The target is a DUF397 domain-containing protein from Thermomonosporaceae.

Target sequence: MKNARTAELERDFPAWMVWVSRQGACWGAVRRDPKSNLTPTVIADSEDELRAALAVQPSGGELSR

Starting minibinder sequence: SNYGLSEEELREVEEIAEKAIEAFYKALRAQGIPFSENSPLFQALKEGLYELLKRLFAKGKIDEIEEAIDYFNKSWVKIFAQ

This is the structural model for those sequences.
């Protein structure tokens, strides 16, 4: 599902589309413009885990100059 | 990774994933949304679905799988409709 919490994550990590299971058991993110040199998906067990996982992801083309 | 799943659990994951992918495909066609099976975004979504299902099975949260699939399909349609 999409809600205010997934929207907040998408604001903080605009390269990603974020969703969560109804009971919050699983969180997921998909890179909007997947590139062969970058991880295309992230799955986590909580919002905090997903946020931490996205925070260590490369910013794609912004940093690959 | 298979997260220690049994052969039978892996077959269940594959069957559920195929069903979810078919439902997604049908939903896009019903809405007339252009779609390529080889698109990088679709491949990324499929990879995420397999990881999600395997994690739920490995954690014993099998009762959340149908809800997760419905959620994945609705989210995927929104992504491709943009």
């Amino acid at each position: 599902m999409k809600n205010a919490r997934t929207a907040e994550l998408e604001r903080d990590f605009p390269a990603w589309m974020v969703w969560v299971s109804r009971q919050g058991a699983c969180w997921g993110a998909v890179r909007r413009d997947p590139k062969s040199n970058l991880t295309p998906t992230v799955i986590a067990d909580s919002e905090d885990e997903l946020r931490a996982a996205l925070a260590v992801q490369p910013s794609g083309g912004e940093l690959s100059r | 990774s298979n997260y220690g799943l049994s052969e039978e659990e892996l077959r269940e994951v594959e069957e559920i994933a195929e069903k979810a992918i078919e439902a997604f495909y049908k939903a896009l066609r019903a809405q007339g949304i252009p779609f390529s099976e080889n698109s990088p975004l679709f491949q990324a979504l499929k990879e995420g679905l397999y990881e999600l299902l395997k994690r739920l099975f490995a954690k014993g949260k099998i009762d959340e799988i149908e809800e997760a699939i419905d959620y994945f399909n609705k989210s995927w349609v929104k992504i491709f409709a943009q």

All structures and binding effects described here are computed, and none has been measured.

## Mutant 1: Leu41→Pro

The predicted interaction of the Leu41→Pro mutant keeps the strength of the starting design, which remains the current lead. Either side chain in helix 2 rests against target Pro34, so leucine appears dispensable. Binder Phe72 and Ile79 gain contacts with target Val30 and Pro34, respectively, to no net benefit.

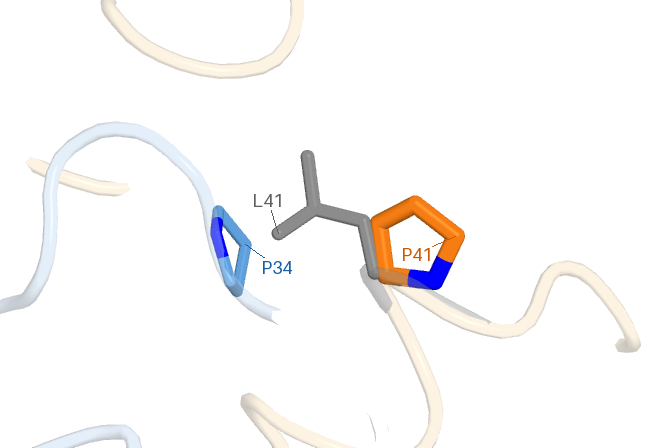
Leu41→Pro near target Pro34, with the old binder laid onto the new pose, the old side chain gray, the new one orange and target residues blue. In every panel, a dashed line is a polar contact in that particular model; the text counts only contacts that most of the models share.

## Mutant 2: Leu41→Phe + Lys59→Asn

Leu41→Phe + Lys59→Asn is likely a setback for predicted binding. The mutant cannot be placed reliably on the target. Asparagine cannot reproduce the salt bridge from binder Lys59 to target Asp45, and phenylalanine adds bulk near target Pro34, but the effects of these helix 2 mutations cannot be separated.

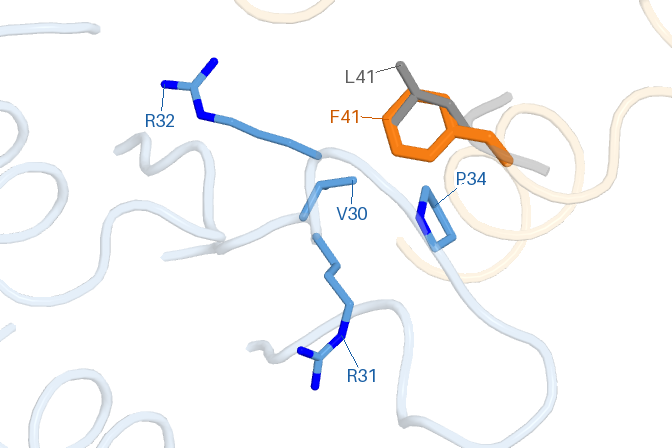
Leu41→Phe laid onto the earlier pose, near target Val30, Arg32 and Pro34.

## Mutant 3: Arg55→His

Predicted affinity after Arg55→His stands below that of the current lead. The arginine in helix 2 lies against target Ile43, while the mutant yields no dependable pose. A short, rigid ring may substitute poorly for a flexible chain here.

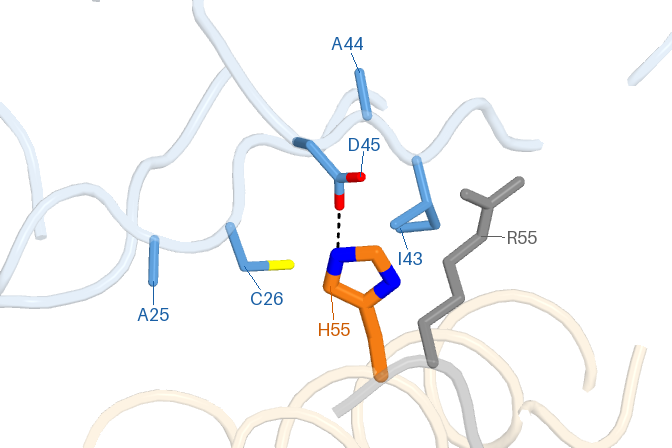
Arg55→His near target Ile43, Ala44 and Asp45.

## Mutant 4: Phe72→Tyr

Consider Phe72→Tyr, which greatly improves modelled binding and is carried forward. The phenylalanine in helix 3 contacts target Trp19, whereas the tyrosine lies against target Val30 and Thr41. The ring may sit better on these strand residues; no hydrogen bond points to a role for the hydroxyl itself.

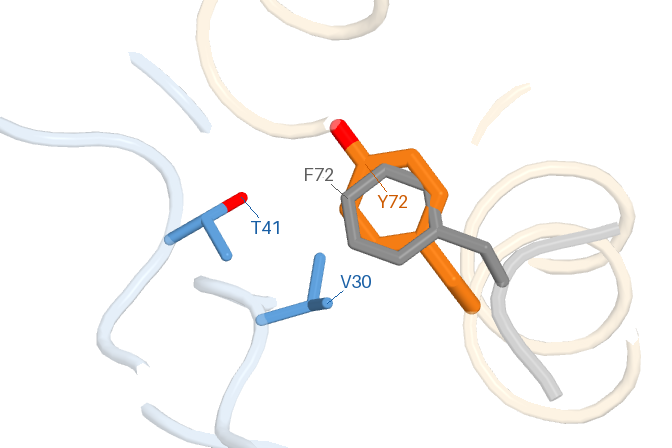
Phe72→Tyr near target Val30 and Thr41, with the old binder laid onto the new pose.

## Mutant 5: Gly48→Tyr

Engineered into the current lead, Gly48→Tyr loosens predicted binding. The glycine in helix 2 only grazes target Thr41. Tyrosine reaches target Thr41 and Ile43, but binder Tyr71 loses its hydrogen bond to the target Met1 backbone, and binder Ser75 leaves target Met17. The added bulk may displace helix 3.

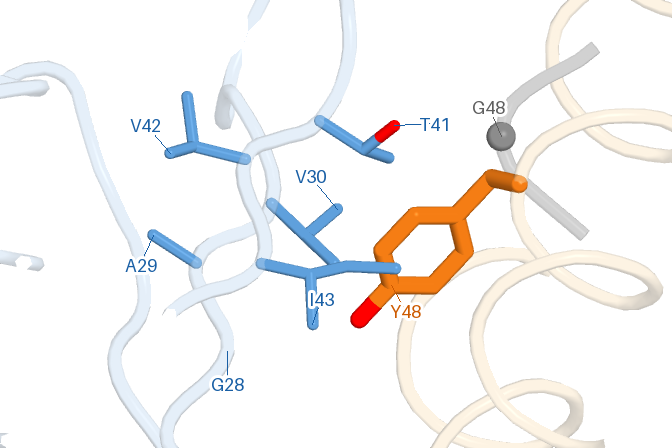
Gly48→Tyr near target Val30, Thr41 and Ile43.

## Mutant 6: Arg55→Gln

The computed interaction of the Arg55→Gln mutant gains considerable strength, making it the current lead. Glutamine keeps the contact with target Ile43 but gives up the salt bridge to target Glu49, which binder Lys59 takes over. Binder Leu56 and Lys59 also close onto Ile43, while binder Glu64 loses a hydrogen bond to target Ser21. A shorter, still flexible side chain plausibly lets helix 2 settle against the strand.

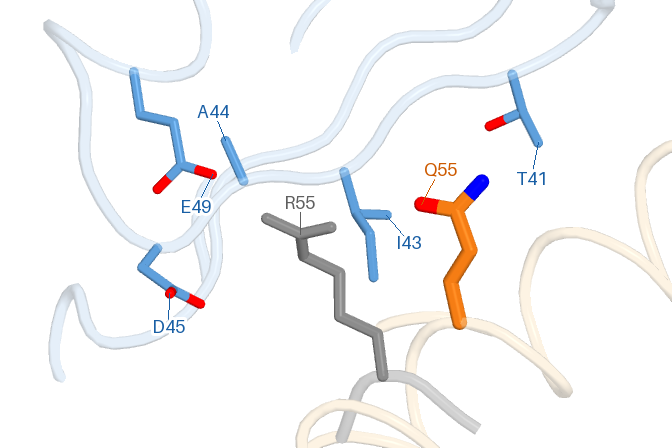
Arg55→Gln near target Ile43, Asp45 and Glu49.

## Mutant 7: Lys61→Arg

Lys61→Arg is predicted to be a major setback. The loop lysine hydrogen-bonds to the target Ala25 backbone, contacts target Cys26 and Asp45, and forms a salt bridge with Asp45. Arginine retains both polar interactions, but its packing shifts from Asp45 to Ala25. Binder Lys59 now touches Asp45, and binder Leu56 leaves target Ile43. Charge alone seems insufficient, and the broader guanidinium group may fit poorly.

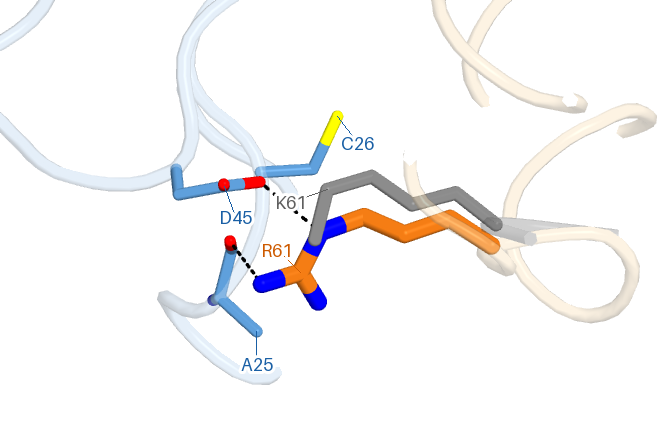
Lys61→Arg near target Ala25, Cys26 and Asp45.

## Mutant 8: Ile79→Val

Computed affinity after Ile79→Val falls below that of the current lead. Isoleucine in helix 3 spans target Met17 and Pro34, but valine reaches only Pro34. Binder Gln55, Leu56 and Lys59 all lose target Ile43, although binder Glu64 regains its bond to target Ser21. The longer hydrophobic side chain may help seat both helices.

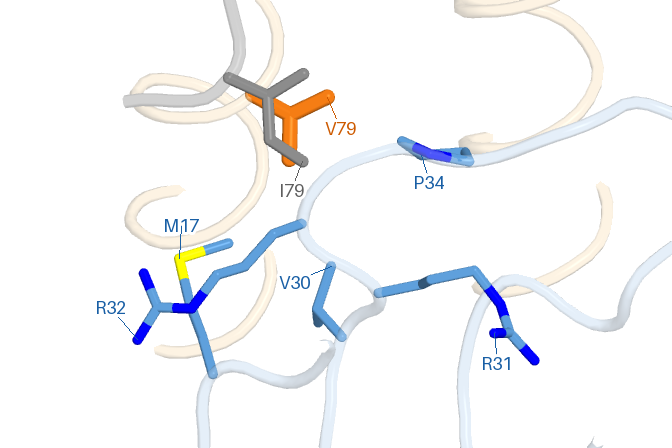
Ile79→Val near target Met17, Val30 and Pro34.

## Mutant 9: Gln55→Tyr

Consider Gln55→Tyr, which sharply worsens predicted binding. Tyrosine keeps target Ile43, adds target Ala44, and hydrogen-bonds to the backbone and side chain of target Asp45. However, binder Leu56 and Lys59 lose Ile43, and the Lys59 salt bridge to target Glu49 breaks. The ring apparently makes its contacts at its neighbours' expense.

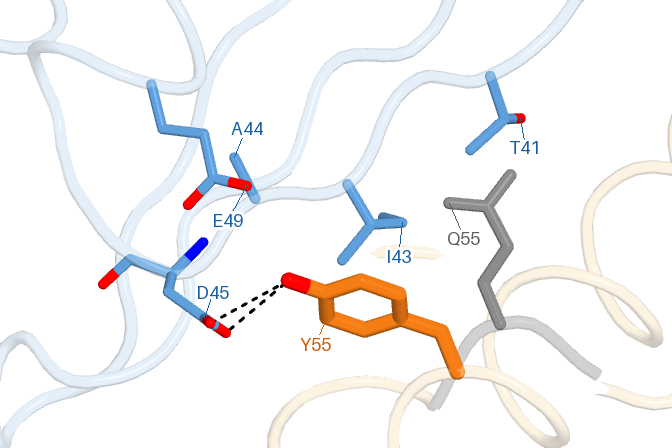
Gln55→Tyr near target Ile43, Ala44, Asp45 and Glu49.

## Mutant 10: Lys61→Met + Glu67→Leu

Introduced into the current lead, Lys61→Met + Glu67→Leu greatly loosens modelled binding. No reliable pose emerges. Methionine lacks the charge that pairs with target Asp45, and leucine in helix 3 cannot replace the glutamate's hydrogen bond to the target Arg22 backbone. Either loss, or both, could be responsible.

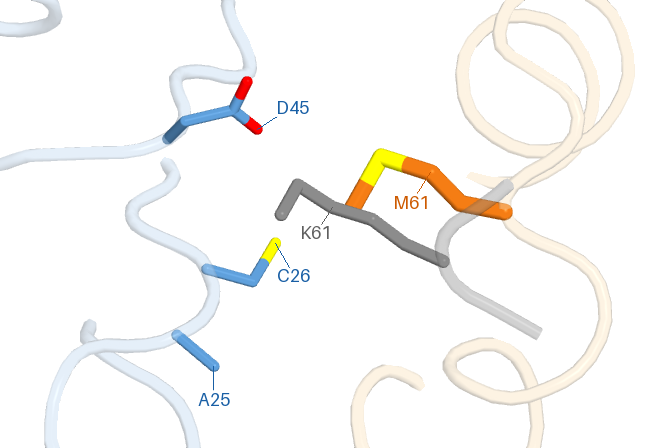
Lys61→Met near target Ala25, Cys26 and Asp45.

## Mutant 11: Gln82→Asp

The predicted interaction of the Gln82→Asp mutant is about as strong as that of the current lead, which is retained. The C-terminal glutamine only brushes target Arg32, and aspartate makes no lasting contact despite its complementary charge. The terminus probably contributes little.

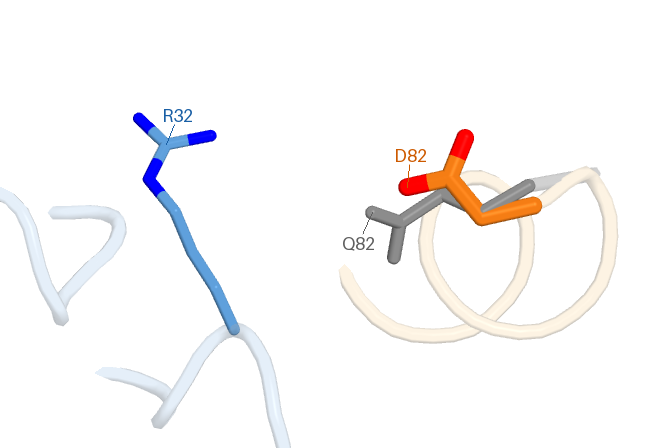
Gln82→Asp near target Arg32.

## Mutant 12: Leu56→Trp + Ser75→Asn

Leu56→Trp + Ser75→Asn is likely a severe setback for computed binding. In the current lead, Leu56 in helix 2 meets target Ile43, and Ser75 in helix 3 meets target Met17 and Val30. Both replacements are larger and might crowd the interface, but the mutant's placement is too uncertain to show this.

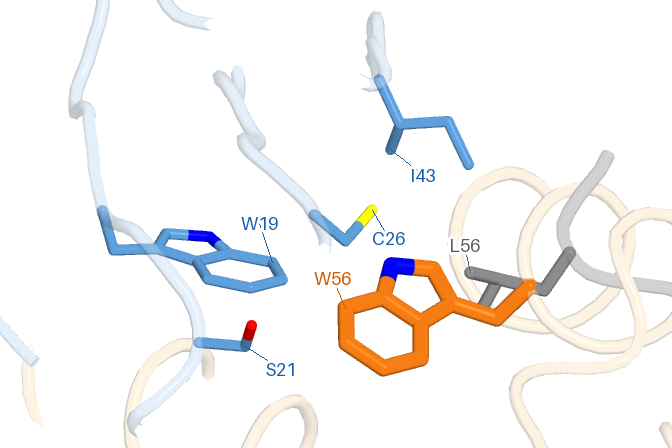
Leu56→Trp near target Trp19, Cys26 and Ile43.

## Mutant 13: Leu56→Trp

Expected affinity after Leu56→Trp alone stands far below that of the current lead. The binder adopts another pose, with tryptophan on target Pro34 rather than Ile43. This mutation is thus damaging without Ser75→Asn, possibly because the indole cannot fit the leucine's space.

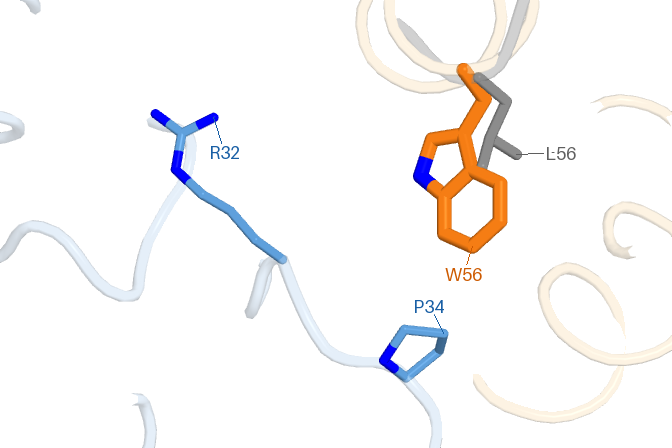
Leu56→Trp near target Arg32 and Pro34, with the old binder laid onto the new pose.

## Mutant 14: Leu52→Met

Consider Leu52→Met, which leaves predicted binding essentially alone and is not kept. Leucine in helix 2 lightly touches target Thr41 and Ile43, while methionine rests more fully on Ile43. The site appears to accept either medium-sized hydrophobic residue.

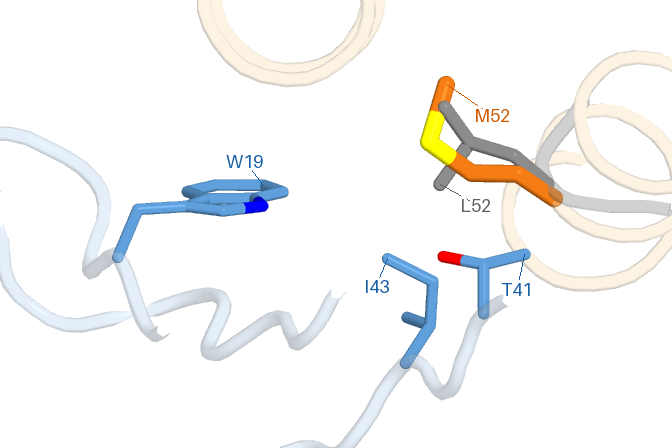
Leu52→Met near target Trp19, Thr41 and Ile43.

## Mutant 15: Glu64→Gln

Built into the current lead, Glu64→Gln preserves modelled binding and is not adopted. Both side chains in helix 3 contact target Cys26, and glutamine adds a hydrogen bond to target Ser21. Neither that bond nor the negative charge seems decisive.

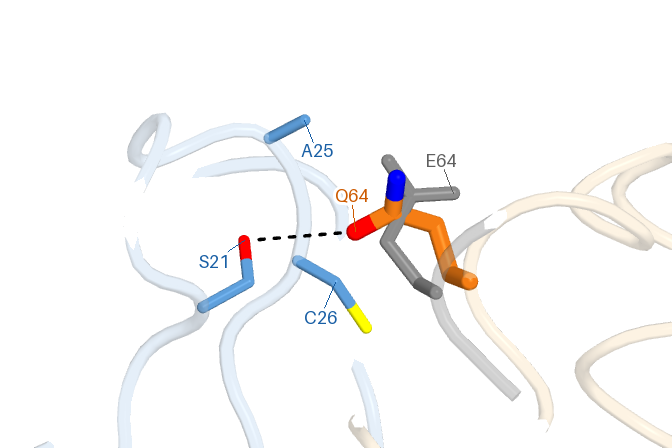
Glu64→Gln near target Ser21, Ala25 and Cys26.

## Mutant 16: Lys61→Val

The computed interaction of the Lys61→Val mutant loses much strength against the current lead. Valine scarcely reaches target Ala25 and forfeits the hydrogen bond there, along with the target Cys26 contact and Asp45 salt bridge. Binder Leu56 and Lys59 also leave target Ile43. Together with the arginine result, this suggests that both the charge and the slender shape of lysine matter.

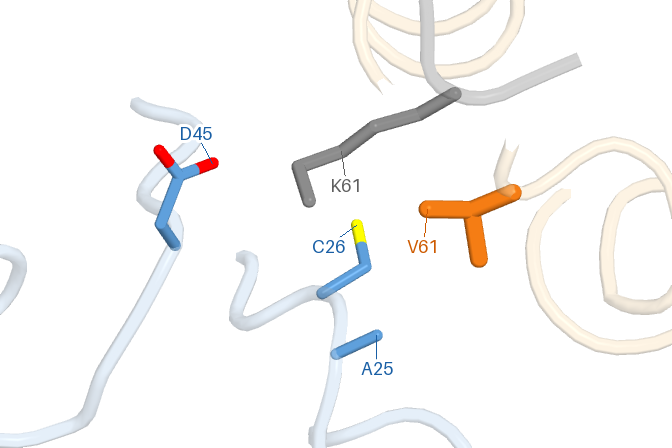
Lys61→Val near target Ala25, Cys26 and Asp45.

## Mutant 17: Tyr25→Lys + Tyr72→Phe

Tyr25→Lys + Tyr72→Phe is predicted to be a large improvement, and the mutant becomes the current lead. Position 25 in helix 1 has no stable target contact with either residue. Binder Tyr72 by now contacts only target Thr41, whereas phenylalanine covers Val30 as well. Binder Glu51 gains target Pro40 and Thr41, binder Gln55 hydrogen-bonds to the Thr41 backbone, and binder Leu41 leaves target Pro34.

Neither mutation can be credited alone. Both here and in mutant 4, the favored ring lies across target Val30 and Thr41, so its placement may matter more than the hydroxyl.

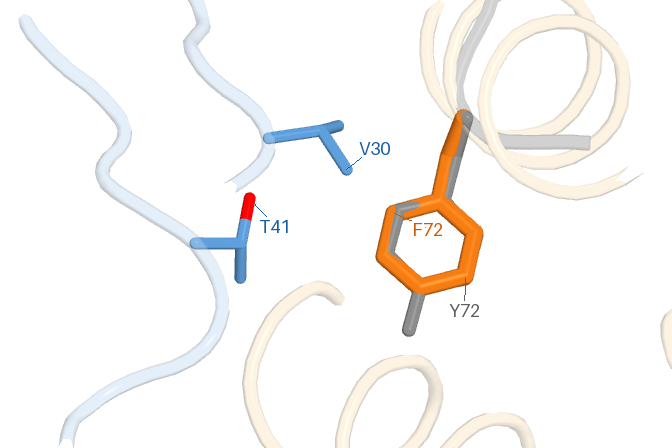
Tyr72→Phe near target Val30 and Thr41.

## Mutant 18: Leu52→Gly

Predicted affinity after Leu52→Gly lies far below that of the current lead. Leucine now sits against target Ile43, which glycine hardly reaches. New contacts elsewhere, including a hydrogen bond from the binder Gly48 backbone to target Thr41, do not compensate. Lost hydrophobic packing and a less stable helix are both plausible causes.

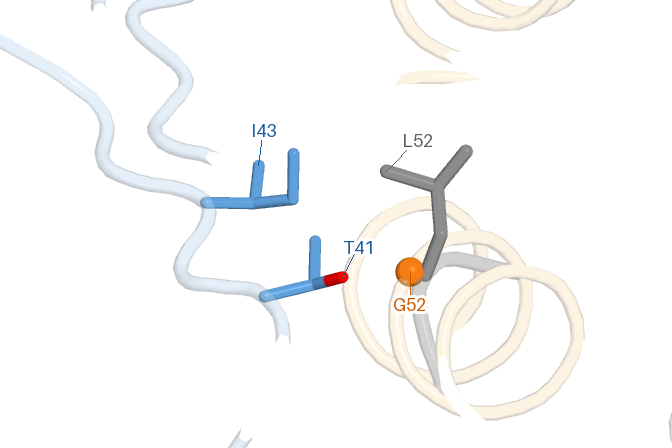
Leu52→Gly near target Thr41 and Ile43.

## Mutant 19: Glu51→Asp

Consider Glu51→Asp, which greatly worsens computed binding. Glutamate in helix 2 lies along target Pro40 and Thr41, but aspartate only skims them, and binder Phe72 loses target Val30 and Thr41. Since the charge is unchanged, the shorter reach is the likely cause.

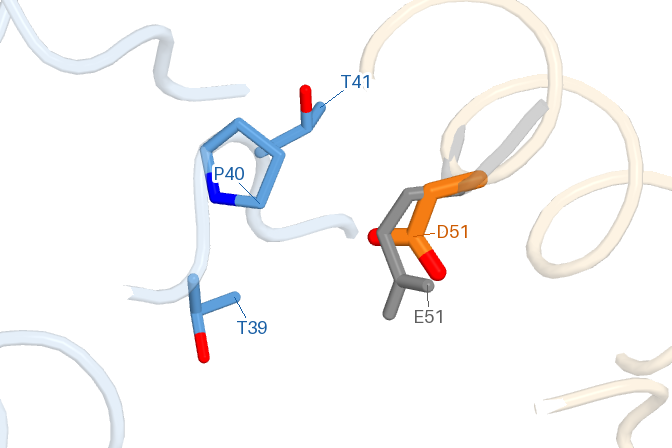
Glu51→Asp near target Thr39, Pro40 and Thr41.

## Best design and target preferences

Mutant 17 is the best design overall, with a confidently modelled interface and far better predicted binding than the start. Because position 72 returns to phenylalanine, its net changes are Tyr25→Lys + Arg55→Gln.

Final sequence: SNYGLSEEELREVEEIAEKAIEAFKKALRAQGIPFSENSPLFQALKEGLYELLKQLFAKGKIDEIEEAIDYFNKSWVKIFAQ

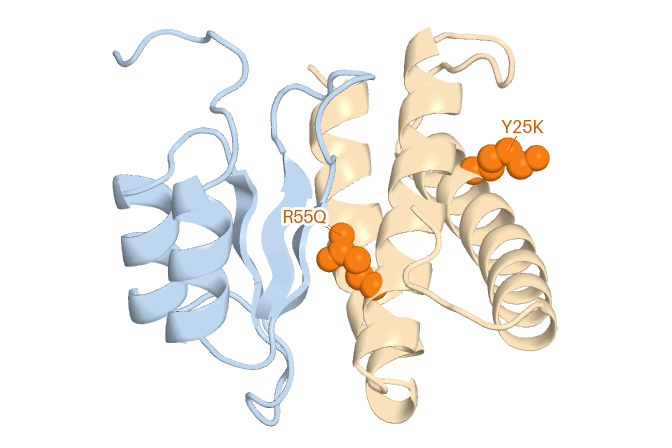
The final complex, with the target pale blue, the binder pale orange and side chains that differ from the start as orange spheres.

The predictions favor a helix 2 fitted closely around target Ile43, with a medium-sized hydrophobic residue at binder position 52, glutamine at 55 and leucine at 56. In the best design, Gln55 hydrogen-bonds to the backbone of target Thr41 and Ile43, and binder Glu51 is long enough to reach target Pro40 and Thr41. Binder Lys59 pairs with target Asp45 and Glu49, while binder Lys61 links Asp45 to the target Ala25 backbone.

On helix 3, the models favor an aromatic ring at 72 over target Val30 and Thr41, and isoleucine at 79 spanning target Met17 and Pro34. Binder Glu67 pairs with target Arg22, and binder Tyr71 contacts target Met1 and Trp19, though neither is tested alone. Binder positions 41, 64 and 82 tolerate the single mutations tried.

The predictions disfavor rings at binder positions 48, 55 and 56, shorter side chains at 51, 52 and 79, and replacement of Lys61, even by arginine. They also argue against adding a local contact at the cost of the packing around target Ile43.